The target is a DUF4382 domain-containing protein from Vibrio.

Target sequence: MKYFLPMALVASLTGCMTLPHNASNTLSAPHGDGAIGITTKIIKVGSAYPCDTFSILMYEKIGAELAQEPETLRMTVYEDLEYVLFDNIKPGSYVVKEARCNVPRGIAVDGYKRYHSIEMSSEYTVKPNTLTLTDDLIFAAQETEKDFYFTVESSEEVSIYLEGLLTRSETINEEWNIETPKSQQL

Starting minibinder sequence: MSTSYFIENISGPSKLLTLEDYKKIAKKMDEALEKAGLPDKKYATLEIEYDGRTYRVIRIITN

Backbone model:
């Protein structure tokens, strides 16, 4: 039992940790893969602690099962960030299980993980040349230098709000198909 | 000294909350820990009722 655990952990870490999808606020012309949009509300008054990045972990559905390793959507925390976009997502369906608030490298949490986790229960459908706007909102706030709040909320109104933001901002190339979970059901 | 609150709705459909809502949930967390005689506990997890929903709150106090 102990003999097999180290090898499995090494393989998992190597395969998972090297290929995160990094966030952007714009999308150039579509190229065959899909994209995901996530709403953010980041309120910072001082230095960002305990977290300087956030991650969302999603598992591709492969038939009746889930991929063993997650795809990671990673974003750097910036003040007044309203949304993030992730390009180059392989078309498919993804089960989203976890959001992480990652502690900056070099700051120790005595004997504890280098991240704090919130469970998620979302599913993202990614289609070719399509930006999927999700119903998830990442909320993070640092009030003054004392209190930090982190949560993920899910609501049908989130993707509608995000669609309004993107229409107003002109940051998305016109050739993208834009879908919400609700429009994917119609 | 800083305090971090990680707040998760565990009771069903989400409702978009404001910073003021999260501050109220955090206050309830603090009050519950004080009543339990644990006001300075560095790492605590409680289920907090707020506005008809149950939230799992993790409070972490760091120096």
């Amino acid at each position: 039992m102990k003999y097999f655990l180290p090898m499995a952990l090494v393989a998992s870490l190597t395969g998972c940790m090297t290929l995160p999808h990094n966030a952007s606020n714009t999308l150039s012309a579509p190229h065959g893969d899909g994209a995901i949009g996530i709403t953010t509300k980041i309120i910072k008054v001082g230095s960002a602690y305990p977290c300087d990045t956030f991650s969302i972990l999603m598992y591709e559905k492969i038939g009746a099962e889930l991929a063993q390793e997650p795809e990671t959507l990673r974003m750097t925390v910036y003040e007044d960030l309203e949304y993030v976009l992730f390009d180059n997502i392989k078309p498919g369906s993804y089960v989203v299980k976890e959001a992480r608030c990652n502690v900056p490298r070099g700051i120790a949490v005595d004997g504890y993980k280098r991240y704090h986790s919130i469970e998620m229960s979302s599913e993202y459908t990614v289609k070719p040349n399509t930006l999927t706007l999700t119903d998830d909102l990442i909320f993070a706030a640092q009030e003054t230098e004392k209190d930090f709040y982190f949560t993920v909320e899910s609501s049908e109104e989130v993707s509608i709000y995000l669609e309004g933001l993107l229409t107003r901002s002109e940051t998305i190339n016109e050739e993208w198909n834009i879908e919400t979970p609700k429009s994917q059901q119609l | 000294m800083s305090t971090s609150y990680f707040i998760e709705n565990i009771s069903g459909p989400s409702k978009l909350l404001t910073l003021e809502d999260y501050k109220k949930i955090a206050k309830k967390m603090d009050e519950a820990l004080e009543k339990a005689g644990l006001p300075d506990k560095k790492y605590a997890t409680l289920e907090i009722e707020y506005d008809g929903r149950t939230y799992r709150v993790i409070r972490i106090i760091t120096n």

All structures, and the effect of every edit, are inferred from computational predictions rather than measured.

The first step, I60T, is predicted to stabilize the complex. On the binder's third strand, threonine rests against target H116 just as isoleucine does. A smaller, more polar neighbor may suit the histidine, although the contacts show no clear cause. This design becomes the running best.

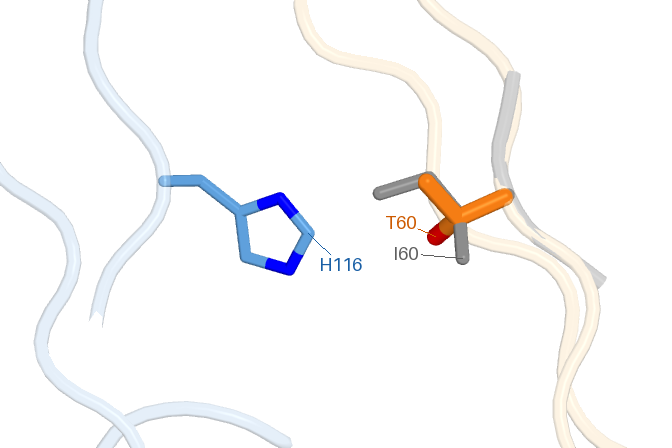
Binder edit I60T beside target H116, with the old side chain in gray, the new one in orange and the target in blue. Throughout, dashed lines are the polar contacts of just the one model drawn; the discussion ignores those that don't recur across predictions.

Next comes K23N, which the calculation strongly disfavors. In the running best, this lysine on the binder's first helix lies against target Y149 and forms a salt bridge with target E143. Asparagine is shorter and neutral, so it probably cannot replace either interaction, but the variant cannot be placed reliably on the target. K23 stays.

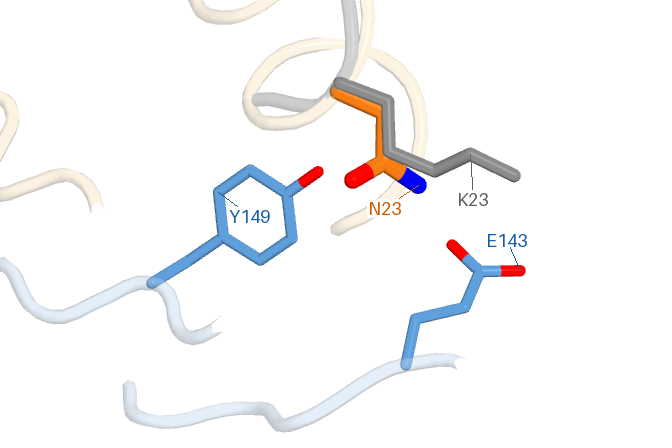
Binder edit K23N, laid onto the earlier design's pose, with target E143 and Y149.

Together, K15H and Y22W are expected to hurt. Binder K15, in a loop, only grazes target E153, whereas Y22, on the first helix, sits against target F139, Y149 and T151 and hydrogen-bonds to E153. Tryptophan adds bulk and removes the hydroxyl, a plausible cost. However, the variant's binding geometry is uncertain and neither edit is tested alone. Both are dropped.

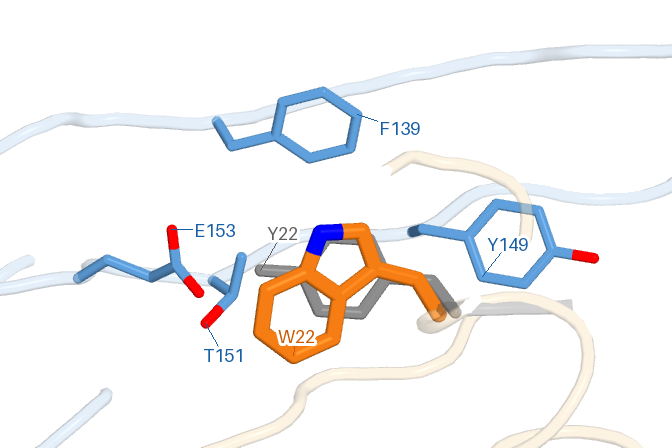
Binder edit Y22W with target F139, Y149, T151 and E153.

E8D leaves predicted affinity essentially unchanged. Either acid on the binder's first strand touches target I118 and sits near the like charge of target E119. Aspartate adds a hydrogen bond to the E119 backbone, but any repulsion presumably persists. The running best keeps E8.

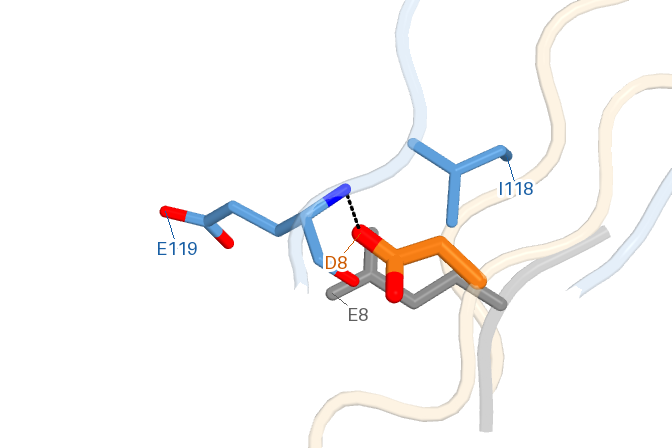
Binder edit E8D with target I118 and E119.

With A26D, the design is much less likely to bind, by the model. The alanine's methyl group, on the binder's first helix, lies against target Y149. No dependable arrangement emerges for the variant, but pressing a larger, charged group against an aromatic ring would probably crowd it and strip water from the carboxylate. Alanine is retained.

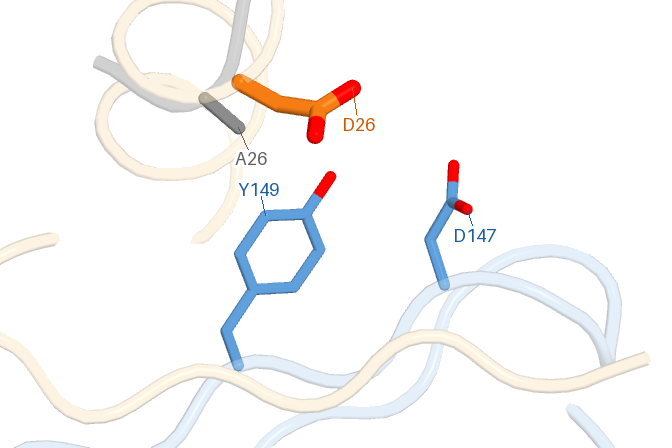
Binder edit A26D, laid onto the earlier design's pose, with target D147 and Y149.

The pair F6M and L16R is predicted to destabilize the complex severely. Binder F6, on the first strand, nestles among target C101, H116, F148 and F150, while the binder's loop residue L16 meets target S155 and V158. The edits remove an aromatic ring at one site and put a charge in place of a nonpolar group at the other. Either could be costly, and the model cannot settle where the variant sits. Neither is kept.

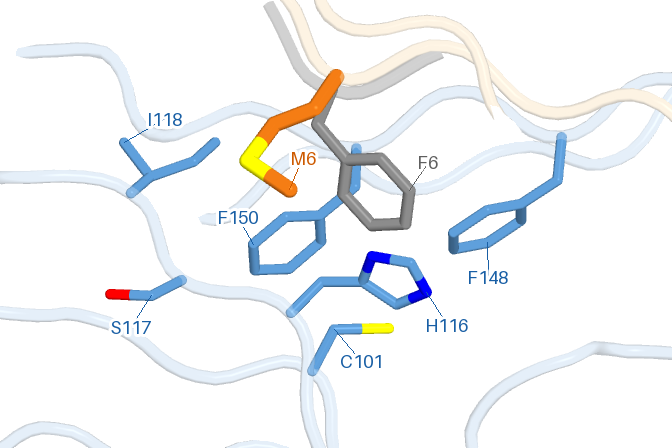
Binder edit F6M, laid onto the earlier design's pose, with target residues including C101, H116, F148 and F150.

F6I is expected to reduce affinity. Isoleucine keeps contact with target H116 and F150 and picks up I118, but it loses C101 and F148. A short, branched side chain apparently cannot span this patch as a flat ring does, so F6 remains.

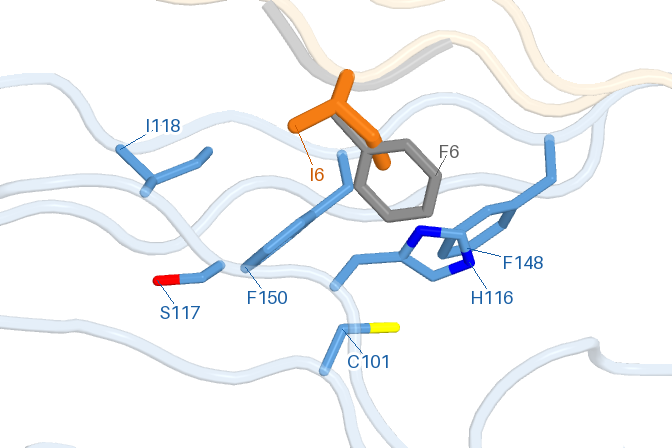
Binder edit F6I among target C101, H116, S117, I118, F148 and F150.

The following step, K23A, is disfavored by the calculation. Alanine scarcely reaches target E143 and Y149, and the salt bridge disappears. Taken with K23N, this suggests that the binder benefits from lysine's combination of length and positive charge. The edit is discarded.

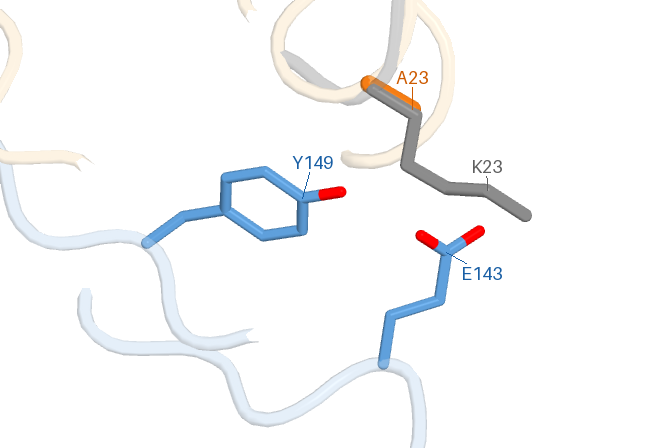
Binder edit K23A with target E143 and Y149.

S4K is expected to hurt considerably. The serine touches target F148 and lies between binder T3 and Y5, whose backbones hydrogen-bond to a target strand. A long, charged side chain may be hard to fit beside this strand pairing, though the variant's placement is too uncertain to confirm that. S4 is retained.

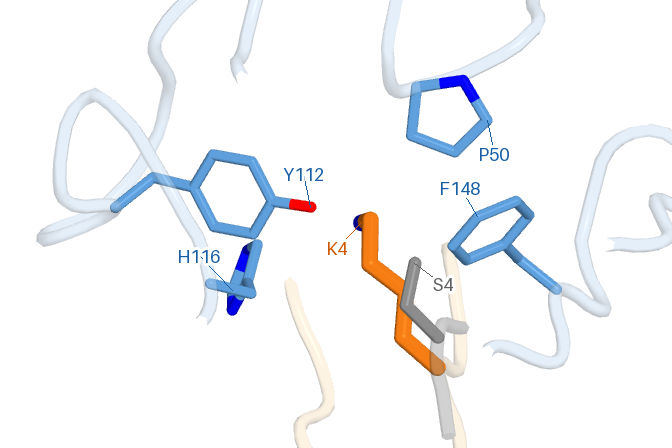
Binder edit S4K with target P50, Y112, H116 and F148.

Y55L is predicted to stabilize the complex substantially. Neither tyrosine nor leucine at this position on the binder's third strand makes a persistent contact with the target, and binder S14 even loses a hydrogen bond to the backbone of target S154. The contacts do not explain the gain, which might arise within the binder's own fold. Y55L joins I60T in the running best.

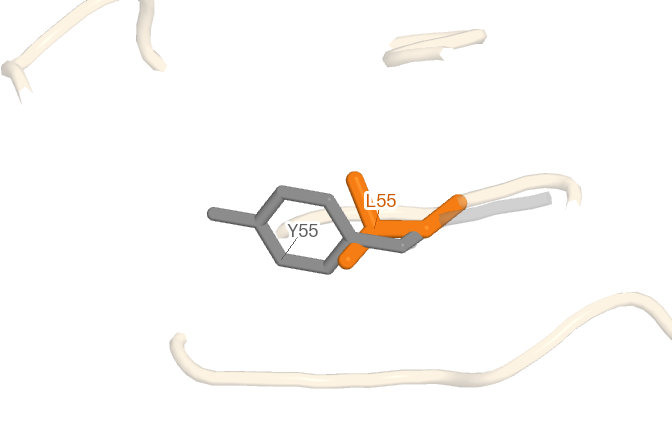
Binder edit Y55L, with no target residue near enough to be drawn.

Adding N9P and Y43E makes the design more likely to bind, by the model. Neither original residue engages the target consistently. Proline, on the binder's first strand, now brushes target T151 and V152, while glutamate, on the second, forms a salt bridge with target K113. The charge pair may help, as may proline's restraint on the backbone, but their contributions cannot be separated. Both edits are carried forward.

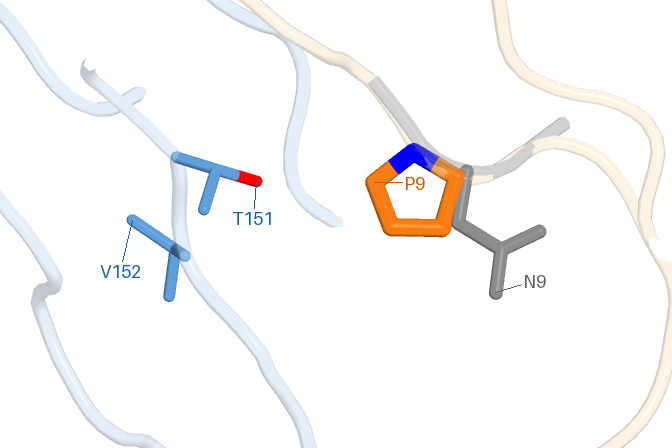
Binder edit N9P with target T151 and V152.

F6M, now made alone on the updated running best, is expected to reduce affinity. Methionine still reaches target H116, F148 and F150 but loses C101, while binder T60 regains a contact with target H116. The flexible chain probably fills the site less well than a rigid ring, and the edit is set aside.

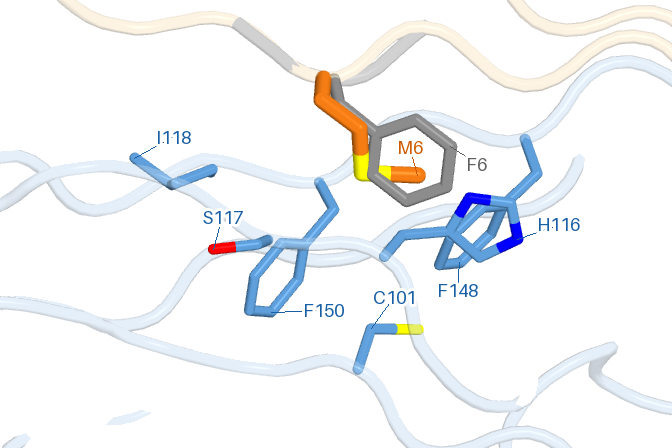
Binder edit F6M among target C101, H116, S117, I118, F148 and F150.

L16Q is predicted to destabilize the complex. In the running best, this loop leucine lies across target E153, S155, E157 and V158, of which glutamine retains only E153. Elsewhere, binder S14 settles against target S155, and binder Y22 loses its packing against target E153. A polar amide seems a poor substitute for leucine's nonpolar surface, particularly beside the target valine. L16 stays.

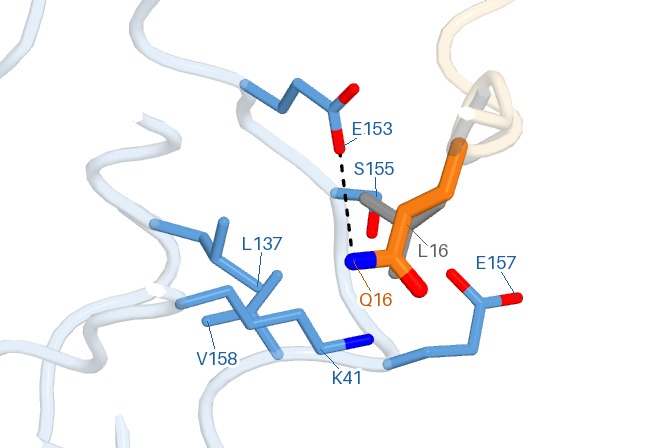
Binder edit L16Q with target K41, L137, E153, S155, E157 and V158.

The combination of S14T and Y22R is strongly disfavored by the calculation. Threonine, like serine, only skims target S154 and S155 from the binder's loop. Arginine keeps contact with target F139 and Y149, hydrogen-bonds to T151 and forms a salt bridge with E153, yet the surrounding interface shifts. Binder I7 loses its backbone hydrogen bond to target T151, and binder L19 and K23 lose their packing on target F139 and Y149, respectively. New contacts from binder F6, I7 and L16 apparently do not compensate. Losing the tyrosine ring may unsettle the helix against the target, although a role for S14T cannot be excluded. Both edits are dropped.

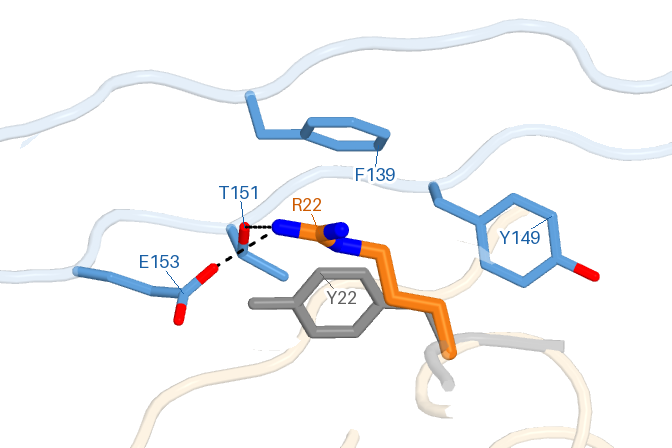
Binder edit Y22R with target F139, Y149, T151 and E153.

F6L is expected to reduce affinity sharply. Leucine touches target H116, S117, I118 and F150 but gives up C101 and F148, and binder Y22 again loses its packing against target E153. Isoleucine, methionine and leucine all miss target C101, which suggests that the site needs phenylalanine's shape and reach as well as its hydrophobicity. F6 is kept.

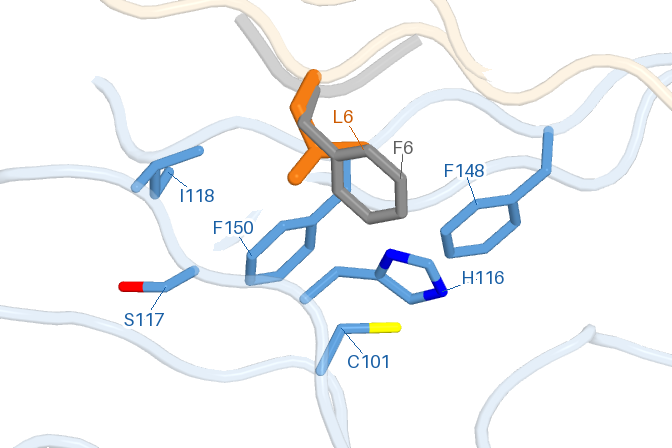
Binder edit F6L among target C101, H116, S117, I118, F148 and F150.

The best design overall carries N9P, Y43E, Y55L and I60T. By the model, it is much more likely to bind than the starting design, and its interface is predicted with confidence.

Final sequence: MSTSYFIEPISGPSKLLTLEDYKKIAKKMDEALEKAGLPDKKEATLEIEYDGRTLRVIRTITN

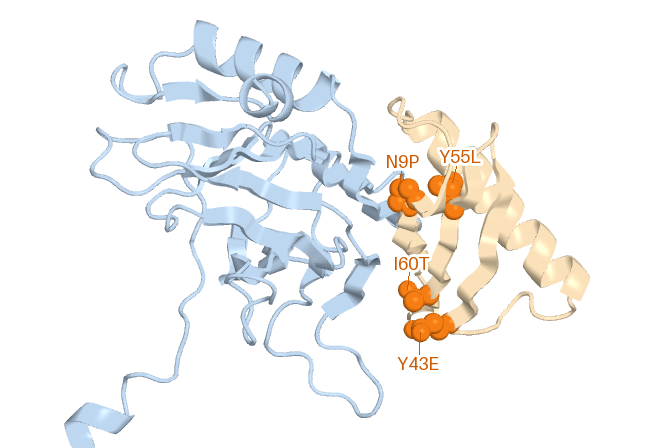
The final complex, with the target in pale blue, the binder in pale orange and the side chains changed by N9P, Y43E, Y55L and I60T as orange spheres.

Against this target, the predictions favor a binder whose first strand pairs, through the backbones of T3, Y5 and I7, with target K146, F148 and F150. On that strand they prefer a small serine to lysine at position 4, and phenylalanine to every replacement tried at position 6, while either acid serves at position 8. The binder's first helix covers target F139 and Y149, with leucine at 19, a tyrosine at 22 that also hydrogen-bonds to target E153, a lysine at 23 that pairs with target E143, and a small alanine at 26. A nonpolar leucine at binder position 16 extends the interface to target V158.

The calculation also favors binder T60, L55 away from the interface, and P9 together with an E43 that reaches target K113. It disfavors removing the ring at binder position 6, shortening and neutralizing 23, placing a charge at 4 or 26, and making 16 polar. Replacing binder Y22, tried only alongside other edits, is disfavored too, even when the replacement makes a new salt bridge.